User: What is the target, and where is its binding site?

Expert: It is a bacterial protein annotated as a MazF family transcriptional regulator. The site spans strands, loops and helices, mixing nonpolar and charged side chains. All structures and binding outcomes here are computed, and none is measured.

User: The target sequence is: MMPKPQSGEIWLVRFPFSDLTSAKLRPALILAVHQEEVIIVGIFSKIPAGGLQNSWVLIKNSDAQFAQTGLKKTSLIRTDKIATVSTSVFQRKLGNLSPDLSIKVQKALKIALNLV

The starting minibinder, 67 residues long, is: DISKFSKFKLTVDKEGNVTAVMLPNGQILTYKGKTLKEVILDIDLEKLPKRARRKIKRLRELIKELQ

Modelled complex:
Amino acid sequence: MMPKPQSGEIWLVRFPFSDLTSAKLRPALILAVHQEEVIIVGIFSKIPAGGLQNSWVLIKNSDAQFAQTGLKKTSLIRTDKIATVSTSVFQRKLGNLSPDLSIKVQKALKIALNLV
Amino acid sequence: DISKFSKFKLTVDKEGNVTAVMLPNGQILTYKGKTLKEVILDIDLEKLPKRARRKIKRLRELIKELQ
Repeated sequence: MMPKPQSGEIWLVRFPFSDLTSAKLRPALILAVHQEEVIIVGIFSKIPAGGLQNSWVLIKNSDAQFAQTGLKKTSLIRTDKIATVSTSVFQRKLGNLSPDLSIKVQKALKIALNLV
Repeated sequence: DISKFSKFKLTVDKEGNVTAVMLPNGQILTYKGKTLKEVILDIDLEKLPKRARRKIKRLRELIKELQ
């Protein structure tokens, strides 16, 4: 029986957000679910020294809501790294975003999509 | 085919411009000078495999919901 991913959840996925190989597991945030087709954005632990883009959302390991994400360290949600994937790439649920972080992600996504 | 669908992705520069799209069949399309929204809306669905068409349509639906 396949797990049912839901919007706002964070999952480990086999999807090559940053490289061409599909073997690596990477965290991703679920934006929308349409039966077996799921829109995701990538989550990355590398924090660029030169500052952050407005299309990115920082999740700090010091945030009160960090533990519910299931992430191991401070991470960036990069809304400019977006894909539609099949549910078959989903390996394991890590956690979910807080409502406050979900609002920030929606704003960042509008920036990434040039809607504001 | 489940093993092949994970190859679809976009590469976006720091200004928000999409520089490449990898399709499930391995074809790379270059879209220099366009934003992520423009690439998603401007892709000719008739040139894509059926699996990729649905994936692009879902991104277009998301764009509509956010407007």

What's the binding verdict on the binder change Leu36→Lys?

Expert: Leu36 sits in the first helix, with unknown contacts because the starting design has no reliable placement on the target. The verdict is unfavorable: weaker predicted binding. This candidate cannot be placed either, so contacts offer no explanation. The start remains the incumbent, meaning the best design so far.

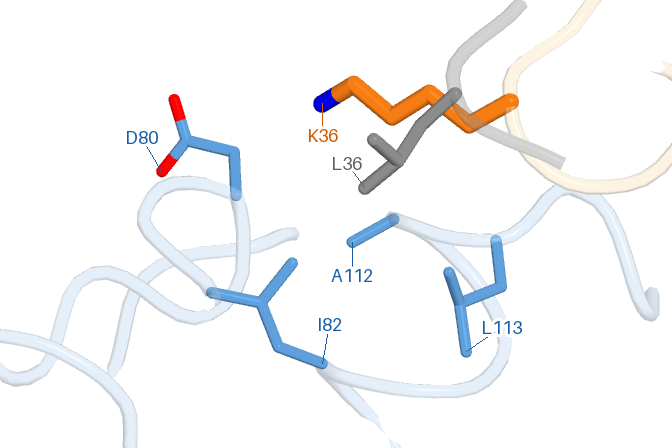
Leu36→Lys, with the old side chain in gray, the new in orange, and target Asp80, Ile82, Ala112 and Leu113 in blue. Each close-up shows one of several predicted models, with close polar atoms joined by dashes; the discussion ignores those that don't recur across predictions.

User: If we make Ile2→Lys/Phe8→Leu, do we lose predicted affinity?

Expert: Both are loop residues with no assignable partners. No, predicted affinity is about the same. The placement stays uncertain, so this says little about either position, and neither change is kept.

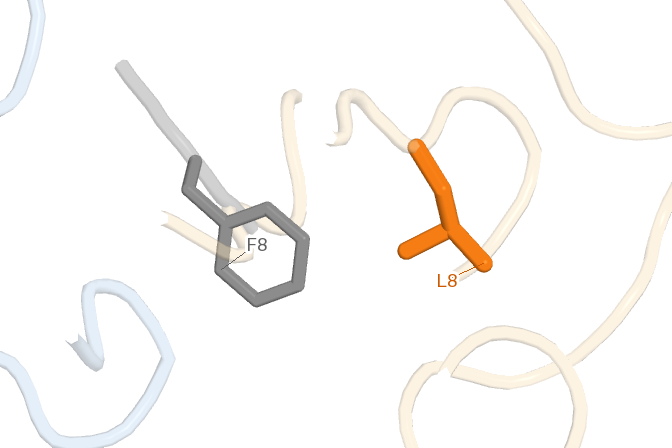
Phe8→Leu, with the old binder laid onto the new pose and no target residue near enough to draw.

User: Is Lys57→Glu an improvement over the incumbent?

Expert: Lys57 lies in the second helix, its contacts likewise unknown. Yes, it is a large predicted improvement and becomes the incumbent. The binder now has a defined pose, yet Glu57 makes no lasting contact with the target. Reversing a charge in this lysine- and arginine-rich stretch may ease repulsion within the helix, an indirect effect the contacts cannot confirm.

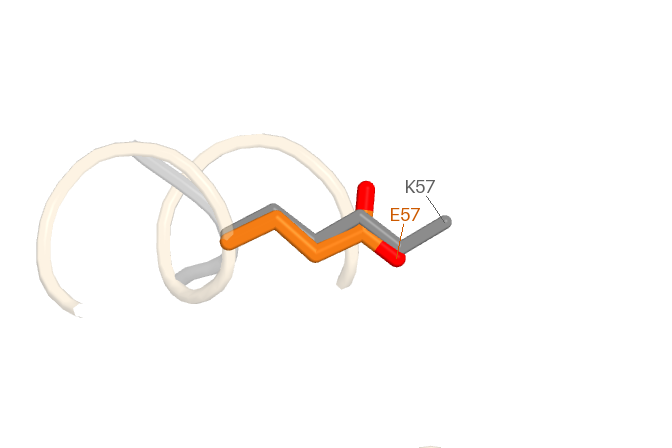
Lys57→Glu, with no target residue near enough to draw.

User: Is Leu59→Phe predicted to bind more tightly or more loosely than the incumbent?

Expert: Leu59, in the second helix, rests against target Ile39 and Ile82. The candidate is predicted to bind much more loosely and has no dependable pose. A rigid aromatic ring is probably too bulky beside those isoleucines, so leucine stays.

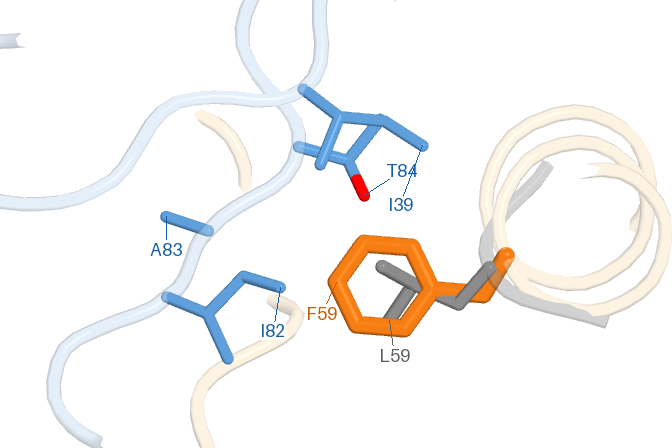
Leu59→Phe with target Ile39, Ile82, Ala83 and Thr84.

User: For Glu61→Thr/Leu66→Gln, which way does computed binding move?

Expert: In the second helix, Glu61 grazes target His34, while Leu66 nestles against target Leu109, Lys110 and Leu115. Predicted binding moves sharply downward, and the pose becomes uncertain. A polar amide would plausibly suit that leucine-rich patch poorly, but the two changes cannot be separated. Both are dropped.

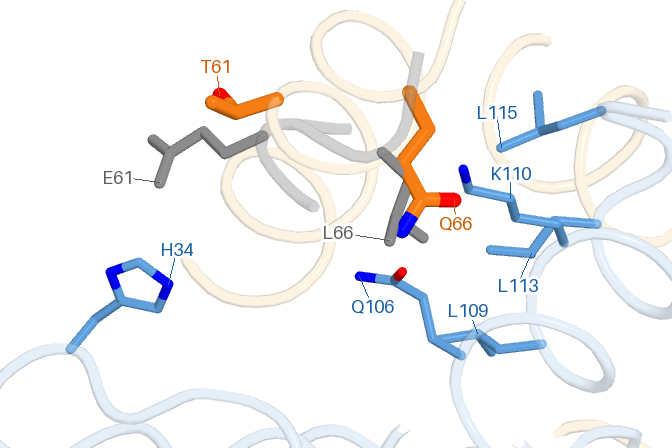
Glu61→Thr/Leu66→Gln laid onto the earlier pose, with target His34, Leu109, Lys110 and Leu115.

User: What's the verdict on Leu66→His alone?

Expert: This replaces the same leucine beside target Leu109, Lys110 and Leu115. It is strongly unfavorable: much weaker predicted binding, with no trustworthy placement. Position 66 therefore matters by itself, probably because a polar ring cannot reproduce leucine's hydrophobic packing.

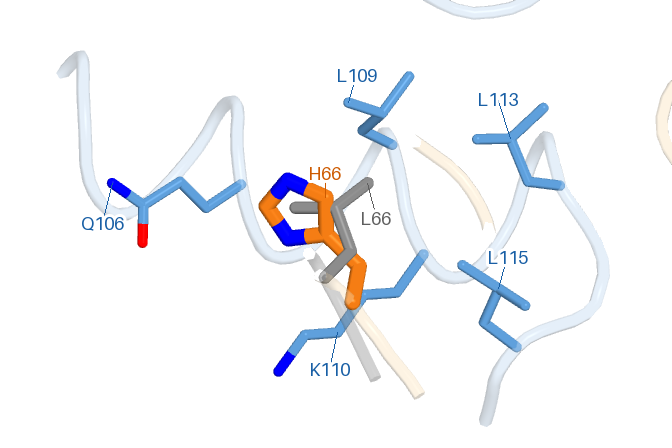
Leu66→His with target Leu109, Lys110, Leu113 and Leu115.

User: If we make Phe8→Tyr, are we expected to lose affinity?

Expert: The backbone of Phe8 hydrogen-bonds to that of target Thr84. Yes, predicted affinity falls. Tyr8 holds no steady contact, binder Lys7 leaves target Val85, binder Lys9 leaves target Phe15, and binder Val12 loses its backbone bond to target Asp80. The added hydroxyl seems to disturb how the whole segment lies, and phenylalanine stays.

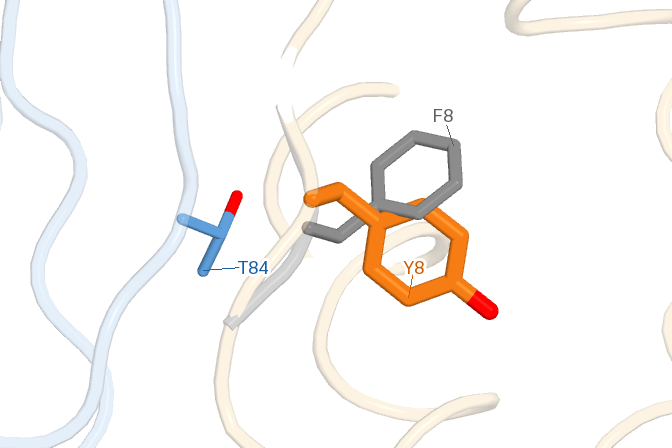
Phe8→Tyr with target Thr84.

User: Does Ile40→Glu improve on the incumbent?

Expert: Ile40, in the first helix, only brushes target Leu113. No, it is a large predicted step backward, leaving no reliable pose. So light a contact hardly explains the loss. Perhaps the isoleucine supports the binder's own fold, or a charge is poorly tolerated near the target's leucine.

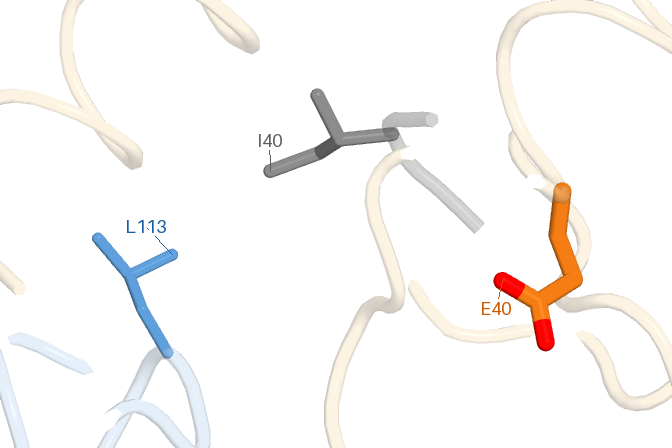
Ile40→Glu laid onto the earlier pose, with target Leu113.

User: Is Phe8→Glu/Arg58→Phe predicted to bind more tightly or more loosely?

Expert: Phe8 has its backbone bond to target Thr84. Arg58, in the second helix, lies against target His34, Glu37 and Ile39, forming a salt bridge with the glutamate. Much more loosely, the prediction says, and without a settled pose. Phenylalanine cannot form that bridge, and glutamate may unsettle the loop, so either could be responsible.

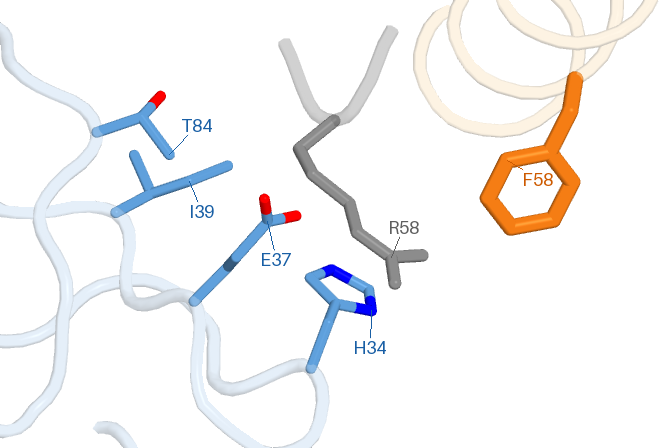
Arg58→Phe laid onto the earlier pose, with target His34, Glu37, Ile39 and Thr84.

User: In which direction does Leu36→Ile move modelled binding?

Expert: In the incumbent, Leu36 presses against target Ala112 and Leu113. Downward: predicted binding deteriorates greatly, and the placement becomes unreliable. Isoleucine is also hydrophobic and the same size, so shape is the likely issue. Its branch next to the backbone may spoil the fit or strain the helix.

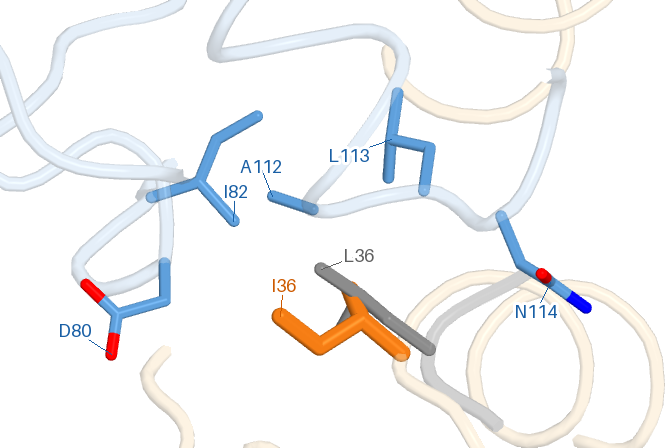
Leu36→Ile with target Asp80, Ile82, Ala112 and Leu113.

User: What's the binding verdict on Leu59→Ser/Leu66→Ile?

Expert: Leu59 meets target Ile39 and Ile82, and Leu66 meets target Leu109, Lys110 and Leu115. It is unfavorable: far weaker predicted binding, with no clear pose. Small, polar serine probably gives up packing while isoleucine reshapes the other contact, though their shares of the loss are unknown.

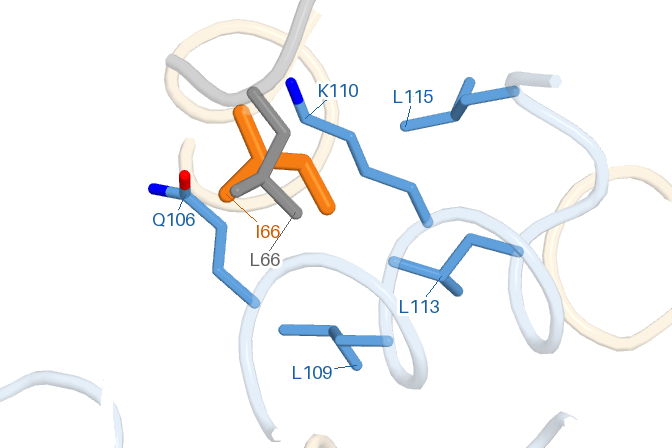
Leu66→Ile laid onto the earlier pose, with target Leu109, Lys110 and Leu115.

User: Is Arg54→Ile expected to cost us affinity?

Expert: Arg54, in the second helix, leans on target Glu37. Yes, predicted affinity falls. Ile54 still touches that glutamate, but the pose shifts. Binder Lys55 gains packing against target Glu37 and Val85 and a hydrogen bond to target Ser86, while binder Leu23 leaves target Pro16. Losing a positive charge beside the glutamate may outweigh those gains, and arginine stays.

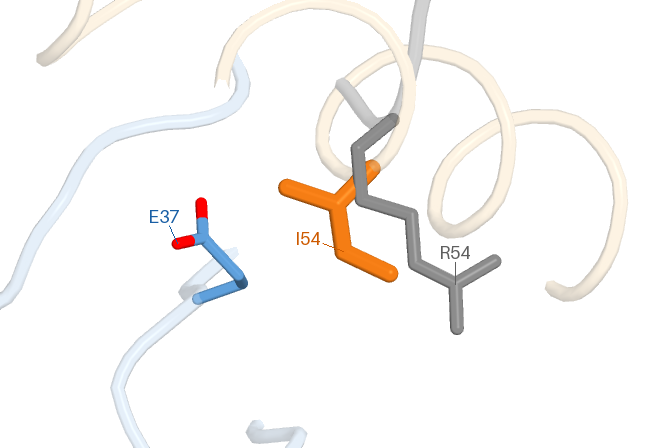
Arg54→Ile with target Glu37.

User: Is Ser6→Asp/Leu10→Tyr an improvement?

Expert: Both are loop residues. Ser6 skims target Thr84, Val85 and Ser86, while Leu10 packs against target Ile82 and shares a backbone hydrogen bond with it. No, it is a major predicted setback, with no dependable placement. The new charge or the larger ring might keep this segment from lying along the target's strand.

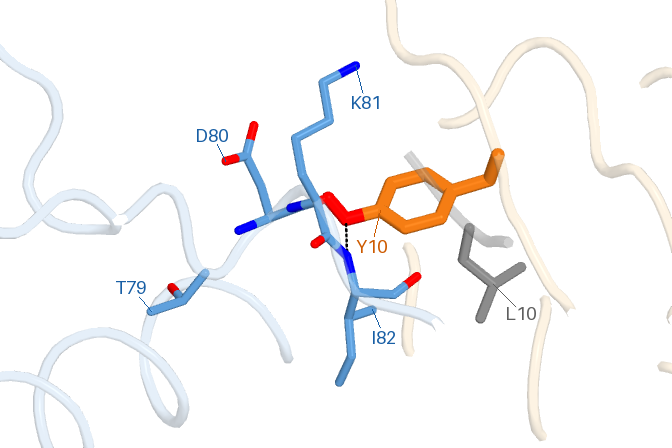
Leu10→Tyr with target Thr79, Asp80, Lys81 and Ile82.

User: Is predicted binding tighter or looser with Lys9→Ala/Leu66→Tyr?

Expert: Loop residue Lys9 contacts target Phe15 and Ala83, and Leu66 covers target Leu109, Lys110 and Leu115. Predicted binding is far looser, and the pose is unresolved. Tyrosine may fit that patch badly, in line with the other replacements there, but trimming the lysine could also contribute.

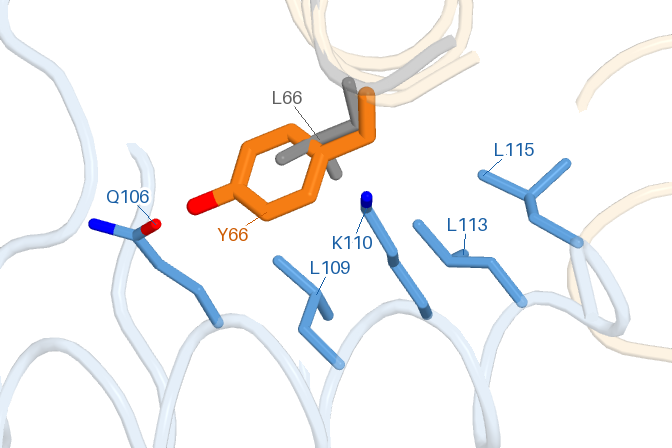
Leu66→Tyr with target Leu109, Lys110, Leu113 and Leu115.

User: For Lys7→Phe, which way does computed binding go?

Expert: Loop residue Lys7 lies against target Pro16, Val85 and Val89. Upward: predicted binding improves, and this candidate becomes the incumbent. Phe7 itself only grazes target Ile82 and Ala83. Binder Lys55 gains packing with target Glu37 and Val85 and a hydrogen bond to target Ser86. Binder Leu10 and Val12 lose their backbone bonds to target Ile82 and Asp80, and binder Leu23 leaves target Pro16.

The benefit may come from a resettled interface. However, Arg54→Ile produces the same Lys55 contacts and fares worse, so they alone do not explain it.

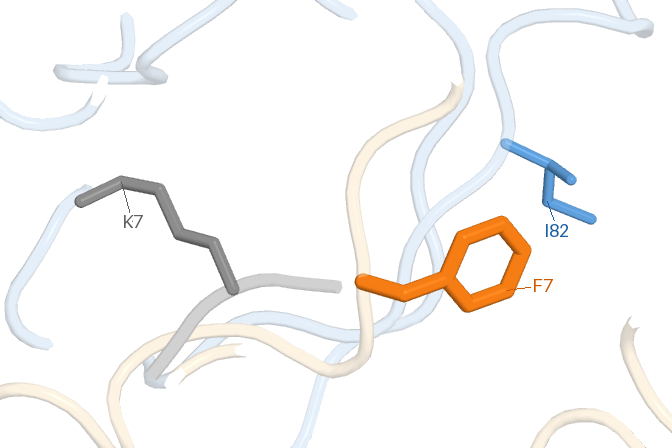
Lys7→Phe with target Ile82, the old binder laid onto the new pose.

User: What's the verdict on Thr11→Glu/Leu62→Tyr?

Expert: Thr11, in the first strand, has no regular target partner, and Leu62, in the second helix, touches target Ile39. It is favorable: stronger predicted binding, and both changes are kept. Glu11 just reaches target Lys81, while Tyr62 spreads across target Leu31, Ala32, Ile39 and Leu109. Binder Phe5 gains contact with target Val89, binder Arg54 loses a salt bridge to target Glu37, and binder Arg58 leaves target Ile39. The ring's wider nonpolar coverage is a plausible contributor, but neither change is tested alone.

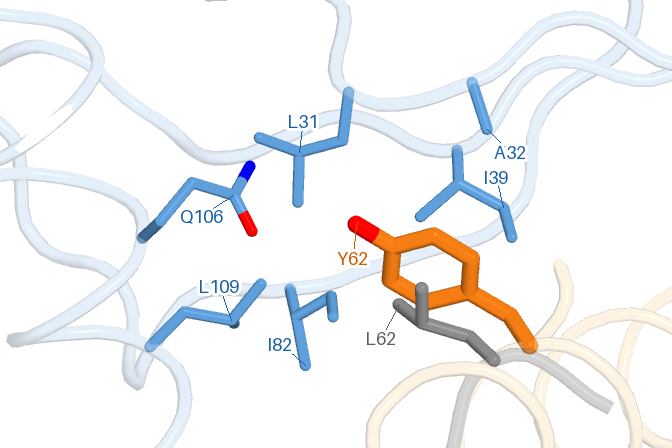
Leu62→Tyr with target Leu31, Ala32, Ile39 and Leu109.

User: Which design is best overall?

Expert: The one carrying Lys7→Phe/Thr11→Glu/Lys57→Glu/Leu62→Tyr, which has a confidently modelled interface and far better predicted binding than the start. Its sequence is: DISKFSFFKLEVDKEGNVTAVMLPNGQILTYKGKTLKEVILDIDLEKLPKRARRKIERLREYIKELQ

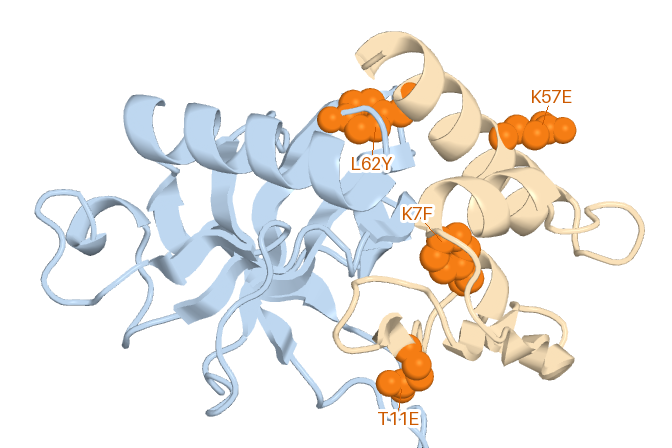
The final complex, with the target pale blue, the binder pale orange and side chains that differ from the start as orange spheres.

User: What does this target want from a binder?

Expert: The predictions favor closely fitted hydrophobic side chains on the binder's helices: Leu36 against target Ala112 and Leu113, Leu59 against target Ile39 and Ile82, and Leu66 against target Leu109 and Leu115. Binder position 62 has room for tyrosine, favored together with Glu11.

Around this core, they favor binder Lys55 and Arg58 near target Glu37, arginine over isoleucine at 54, and glutamate over lysine at 57, off the interface. In the binder's opening loop, Lys4 and Ser6 make backbone bonds to target Ser86 and Thr84, Phe5 and Phe8 cover target Pro16, and phenylalanine is preferred to lysine at 7.

The predictions argue against lysine or isoleucine at binder position 36, glutamate at 40, phenylalanine at 59 and tyrosine at 8. Every candidate replacing Leu66 also fares far worse, although only histidine is tested alone.